The target is the chaperone NapD from Alphaproteobacteria: MNSSVHIASLVVQCRPEKLGQVQTAIAAEPGTEIHAADPAGKLVVVVETATEGAITDLSFRLGHTDGVLSCNLVYHAVDDGEAAPFQGSSA

The starting binder is a nanobody, numbered sequentially along its chain: QVQLVESGGGLVQAGGSLRLSCAASGYTDSIFKIGWFRQAPGKEREGVAAMYPNADLILYADSVKGRFTISRDKGKNTVYLQMDSLKPEDTATYYCAADELRPRRLRRYHWGQGTQVTVSS

A model of the two together, with the target as the first chain:
Amino acid sequence: MNSSVHIASLVVQCRPEKLGQVQTAIAAEPGTEIHAADPAGKLVVVVETATEGAITDLSFRLGHTDGVLSCNLVYHAVDDGEAAPFQGSSA
Amino acid sequence: QVQLVESGGGLVQAGGSLRLSCAASGYTDSIFKIGWFRQAPGKEREGVAAMYPNADLILYADSVKGRFTISRDKGKNTVYLQMDSLKPEDTATYYCAADELRPRRLRRYHWGQGTQVTVSS
């Protein structure tokens, strides 16, 4: 049975005055990384998980975080382990 | 395989304008992040402008805010950098770059070959 790796991008919109608190809450979530944030309260969050369900659960938790107006999954890719690994970064 | 080709560079007087184009081909997945970097001789490469297409988010370096505008063709194959009010400090090789967000073991960044922008005083 192959293990899978899921990578997803979530767009979080929050009240601008809560941006710092929301960033702290996201940073506390395992496997997350904040890739971008703007002063208007939009954040681009990347998460790597073992399952698709973990992405759904994270989206729900972030959507119910104080100051968050919405949390939407905007990209999802799966590595199911069938392809040979691609080495390194491009030059 | 993603390929990026820049064009539109050249020599321009300070205060002038140029429009750079980045033609993207060979990609089959959504681009997570695409944008422009620049590198002047003797300096480190720096980000200029980037867009996250699926997030409807655009970011600019402070040094170019209000002067440069990144945009994308409706067909999603070409990204532009409109550069207005150019300064000699904007002289650099400009690179288009794209990130197809993939799991770490499959991750690959794509870069163009660059186009020269020279701003004379």

The site lies mostly on NapD's strands, where hydrophobic I7, V11, V44, V46, V74 and Y75 mix with polar H35 and charged E33, D38, K42, E48 and D79. All three of the binder's CDR loops reach it. Every structure and outcome here is a prediction, and none has been measured. Each mutant is built from, and compared with, the incumbent: the best design so far.

What happens when the starting binder takes D56Y, L59F and Y109N?

Result: Computed binding goes down sharply, and no reliable pose emerges. In CDR2, D56 hydrogen-bonds through its backbone to the target's K42, while L59 grazes A36 and A37; Y109 has no stable contact. Two new rings may crowd CDR2, though no single mutation can be blamed.

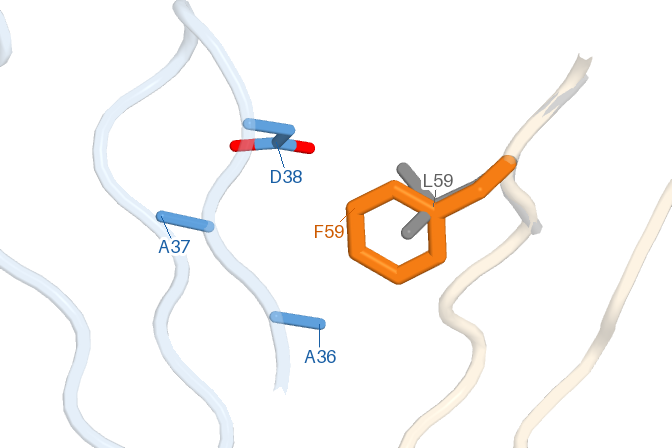
L59F near target A36, A37 and D38, overlaid on the incumbent's pose, with the old side chain gray, the new one orange and target residues blue. Dashes in these pictures mark polar contacts in a single prediction; only those that persist from model to model count as bonds in the text.

How do Y52T and A55N, both in CDR2, fare?

Result: The pair is predicted to weaken binding greatly, leaving the pose uncertain. Y52 hydrogen-bonds to the backbone of the target's H35 and rests on A36 and V44, a span threonine probably cannot cover. Asparagine also brings a polar group where A55 meets the target's hydrophobic V11.

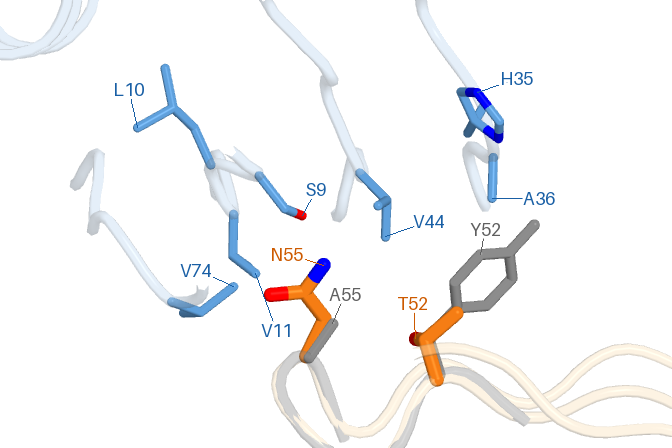
Y52T and A55N overlaid on the incumbent's pose, near target V11, H35, A36 and V44.

What about D56S with R102G and R107Y in CDR3?

Result: Computed binding falls steeply, with no dependable pose. The arginines only brush the target's I7 and H35, and D56 bonds through its backbone, which serine retains. These contacts leave the loss unexplained.

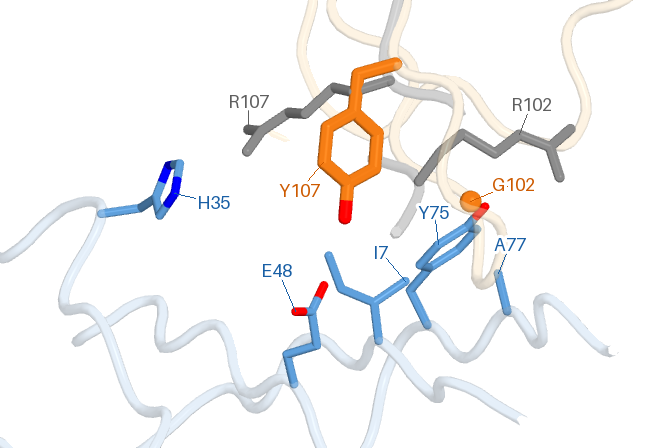
R107Y and R102G overlaid on the incumbent's pose, near target I7, H35 and E48.

What do N54L in CDR2 and Y109D in CDR3 do?

Result: They are predicted to boost binding, and this mutant becomes the incumbent. N54 touches the target's V74, whereas leucine reaches both V74 and Y75, plausibly a better match for that hydrophobic patch. Position 109 still has no stable contact, although its effect is not isolated. The pose shifts, and binder F32 leaves the target's S9.

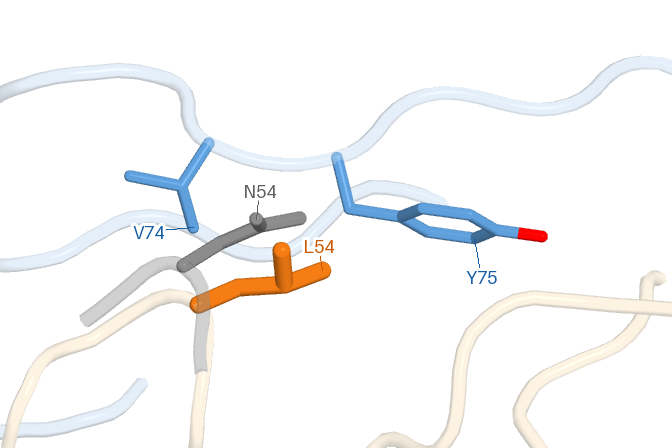
N54L beside target V74 and Y75.

How does the binder respond to Y52V, R105L and R107L?

Result: Computed binding drops heavily. Valine keeps only Y52's contact with the target's V44, losing A36 and the hydrogen bond to H35. In the incumbent, R107 forms a salt bridge with the target's E33 and a hydrogen bond to H35; leucine merely leans on H35. Position 105 stays disengaged as the pose shifts. The lost polar bonds are a likely cost.

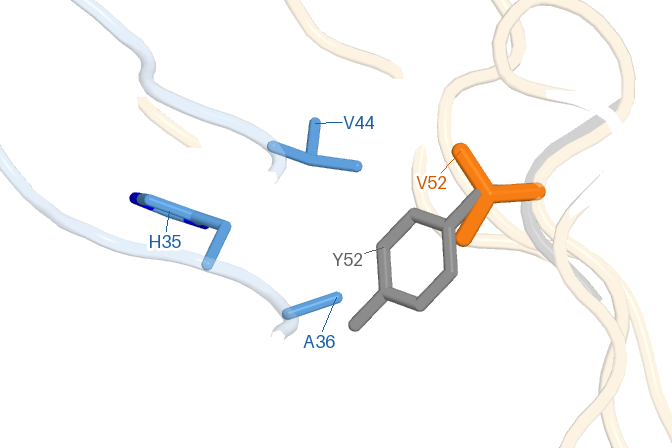
Y52V with target H35, A36 and V44.

What follows from L57K and L59I in CDR2?

Result: They are predicted to diminish binding severely, and the binder finds no convincing pose. L57 lies against the target's D38 and K42. Lysine could pair with the former but may be repelled by the latter. L59 has only glancing contacts, though a branched isoleucine could alter the local backbone.

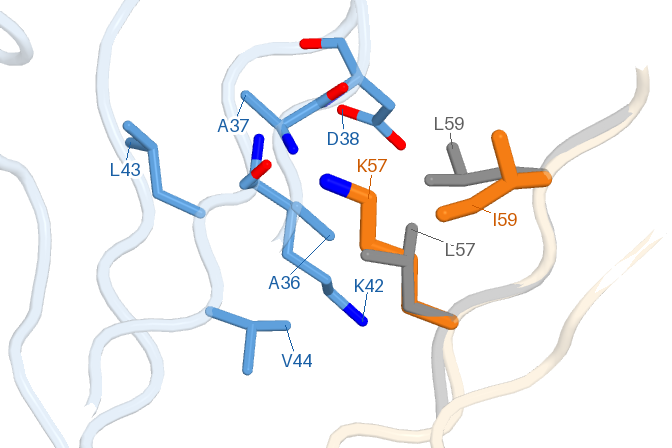
L57K and L59I overlaid on the incumbent's pose, near target A36, D38 and K42.

What is the effect of F32L in CDR1 with R104K in CDR3?

Result: Computed binding goes up, and both mutations are kept. Leucine holds on to the target's H35 and V46 but gives up V44. K104 retains the backbone hydrogen bond to the target's E48 and trades contact with V5 for a salt bridge to E33. As the pose shifts, binder R105 pairs with target D79, and binder L101 moves from target I7 to S9. Backbone bonds from binder D56 and L101 are lost, so the new charge pairs may be compensating.

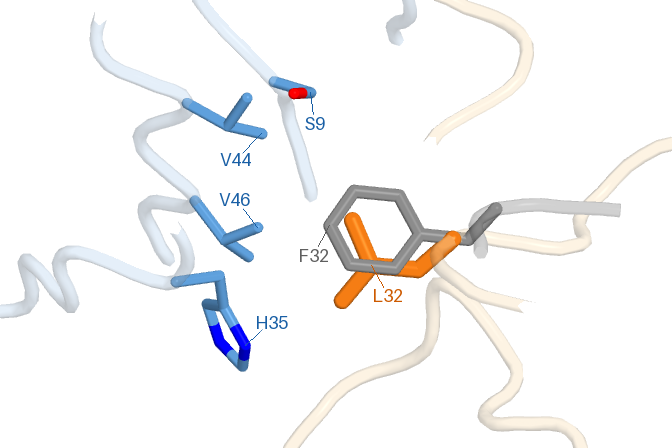
F32L among target S9, H35, V44 and V46.

How do the smaller L32V and the larger L54Y work together?

Result: Predicted binding weakens markedly. Valine loses the target's H35 and V46 and touches Y75 instead, suggesting that it is too short to replace leucine. Y54 meets the same target residues as L54, V74 and Y75, so its bulk adds no new partner.

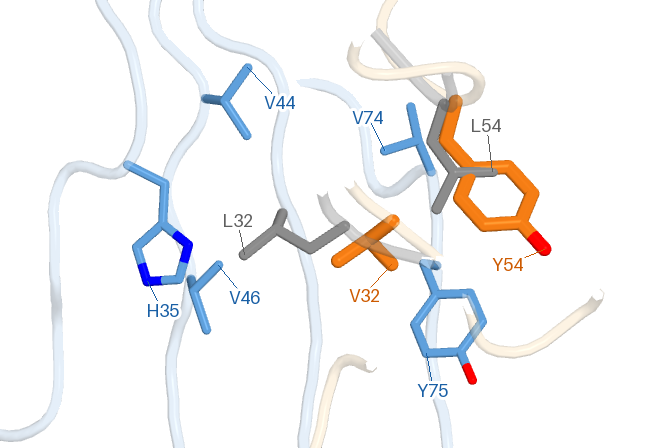
L54Y and L32V with target H35, V46, V74 and Y75.

What comes of L101F, R102G and K104R, all in CDR3?

Result: This set is predicted to strengthen binding and is carried forward. F101 meets the target's S9, V46 and Y75 as leucine does, perhaps filling the space better. The restored R104 keeps lysine's bonds to the target's E33 and E48, and its longer side chain adds a hydrogen bond to the G31 backbone. G102 makes only faint contact. R102G also appears in an earlier losing mutant, so its effect cannot be judged apart from its companions.

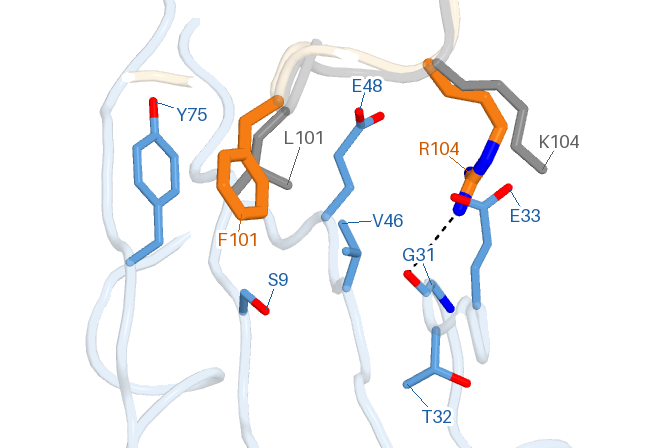
L101F and K104R with target S9, G31, E33, V46, E48 and Y75.

Where do Y52I, F101Y and R104Y lead?

Result: Computed binding plunges, and no pose is trustworthy. Isoleucine lacks Y52's hydrogen-bonding hydroxyl, Y104 cannot form a salt bridge with the target's E33, and Y101 adds a polar group to a ring that sits against the target's V46. Any of these could contribute.

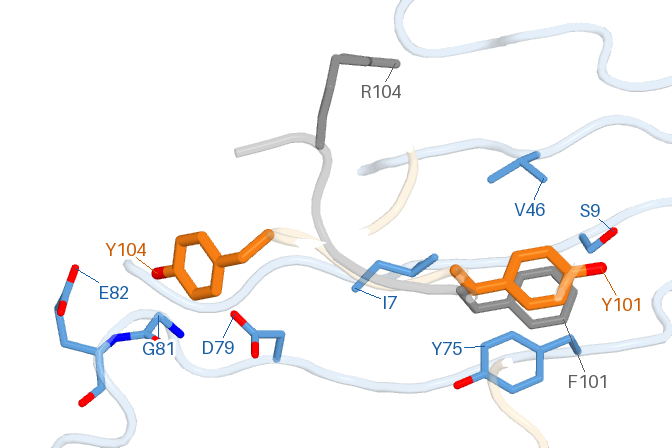
R104Y and F101Y overlaid on the incumbent's pose, near target I7, S9, V46, Y75 and D79.

What if two CDR2 leucines change, through L54M and L57F?

Result: The swaps are predicted to diminish binding substantially. M54 keeps the target's Y75 but loses V74. F57 stays on the target's D38, leaves K42 and spreads over A36, A37 and V44. Broader contact need not mean a better fit, and the ring may intrude on surface used by binder Y52.

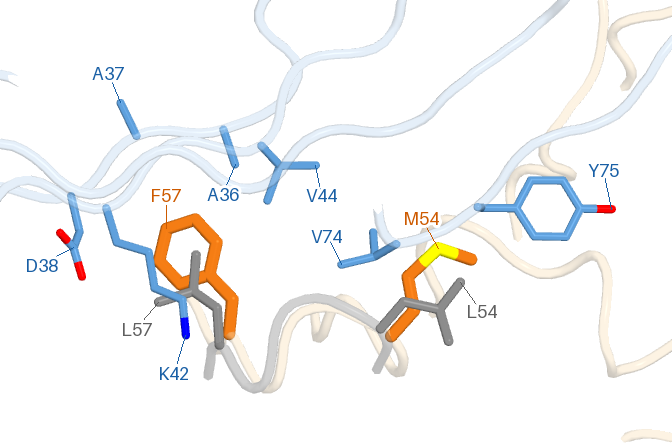
L57F and L54M with target A36, D38, K42, V44, V74 and Y75.

How does the trio Y52I, L59I and R105N perform?

Result: Computed binding goes far down, without a credible pose. Binder L59 and R105 only skim the target in the incumbent, making the loss of Y52's ring and hydrogen bond the likeliest cause. L59I, however, also occurs in an earlier losing mutant.

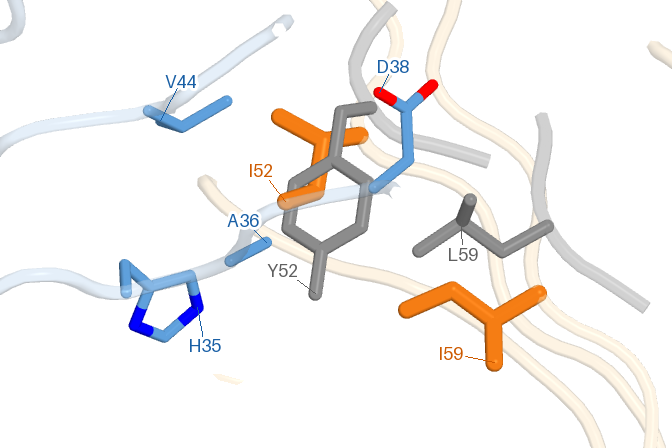
Y52I and L59I with target H35, A36, D38 and V44.

What happens with S30N and L32M in CDR1, plus G102I?

Result: Binding is predicted to weaken. N30 sits more firmly on the target's Y75 than serine does, but M32 loses V46 and keeps only H35. I102 remains as peripheral as glycine. As with valine, the lost reach from position 32 to the target's V46 may matter.

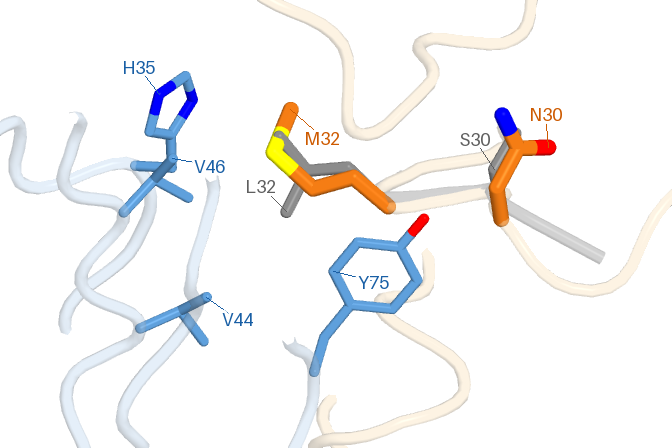
L32M and S30N with target H35, V44, V46 and Y75.

What do D29S in CDR1 and E100L and R108K in CDR3 bring?

Result: Computed binding rises, making this the incumbent. S29 just brushes the target's Y75, and positions 100 and 108 have no stable contact before or after, so contacts explain little. Removing two negative charges may suit a site with several acidic residues.

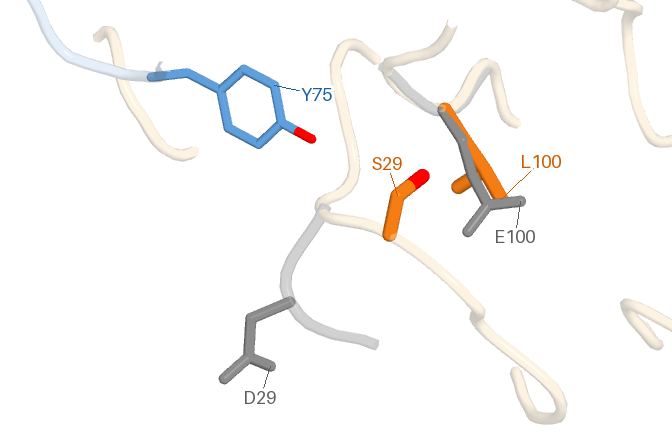
D29S and E100L with target Y75, the previous binder overlaid on the new pose.

What is the outcome of Y52F, L57G and G102T?

Result: They are predicted to weaken binding drastically. The binder adopts a different pose, with F52 against the target's V5, E48 and D79, and neither G57 nor T102 in lasting contact. Losing Y52's hydroxyl and L57's side chain together may release CDR2 from its place.

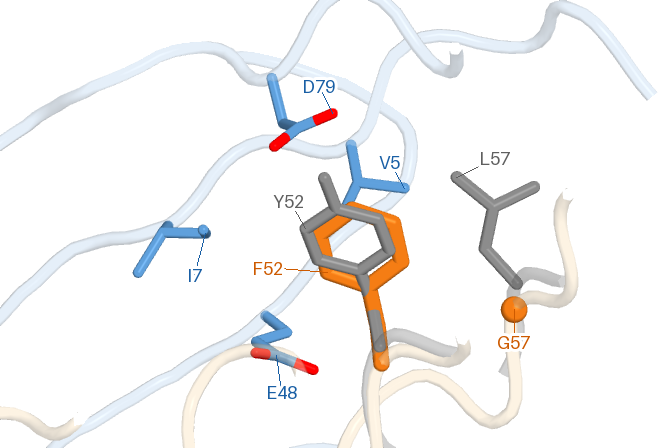
Y52F and L57G with target V5, I7, E48 and D79, the previous binder overlaid on the new pose.

How do L32A, Y52E and L54W fare?

Result: Computed binding declines sharply, and the pose is unresolved. Alanine is probably too short to reach the target's V46, glutamate puts a charge where Y52 covers A36 and V44, and tryptophan may be too bulky for V74 and Y75.

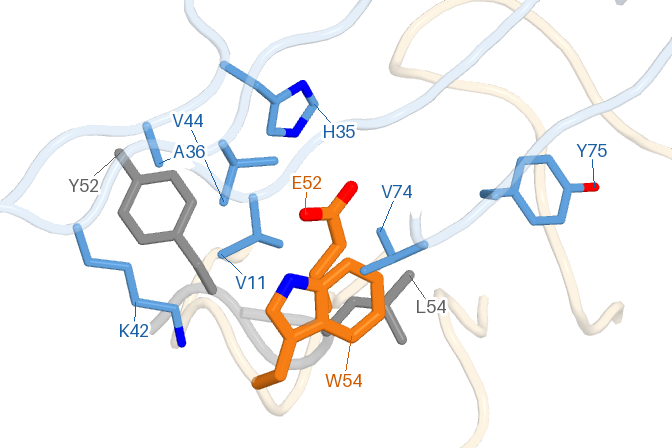
L54W and Y52E with target H35, A36, V44, V74 and Y75.

The best design overall carries D29S, F32L, N54L, E100L, L101F, R102G, R108K and Y109D. It has a confidently modelled interface and is predicted to bind far better than the starting nanobody: QVQLVESGGGLVQAGGSLRLSCAASGYTSSILKIGWFRQAPGKEREGVAAMYPLADLILYADSVKGRFTISRDKGKNTVYLQMDSLKPEDTATYYCAADLFGPRRLRKDHWGQGTQVTVSS

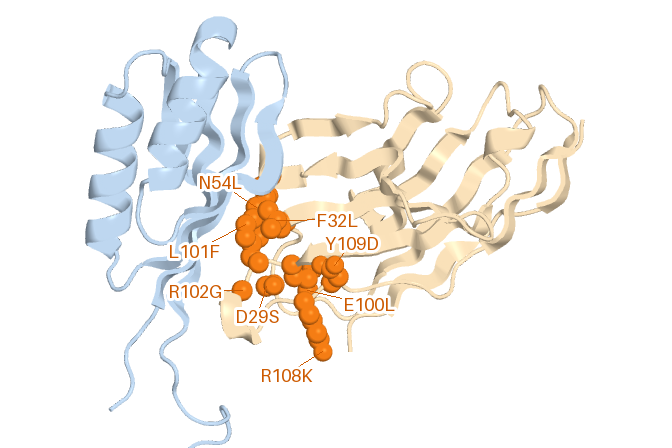
The final complex, with the target pale blue, the binder pale orange and side chains that differ from the start as orange spheres.

What does NapD want from a binder? The predictions favor tyrosine at binder position 52, covering the target's A36 and V44 and hydrogen-bonding to the H35 backbone. Every mutant replacing it fares far worse, though each carries other mutations too. They favor leucine at 32 against target H35 and V46, at 54 against V74 and Y75, and at 57 against D38 and K42, whose hydrogen bonds come from the backbone of binder A55 and D56. In CDR3, they favor F101 against target S9 and Y75, P103 against I7 and D79, and positive side chains at 104 and 107 to pair with E33, with arginine at 104 also reaching the G31 backbone.

The predictions argue against shortening the side chain at 32, adding aromatic bulk at 54, 56, 57 or 59, and removing the charges that face the target's E33. Because every mutant combines changes, these preferences remain inferences about individual positions.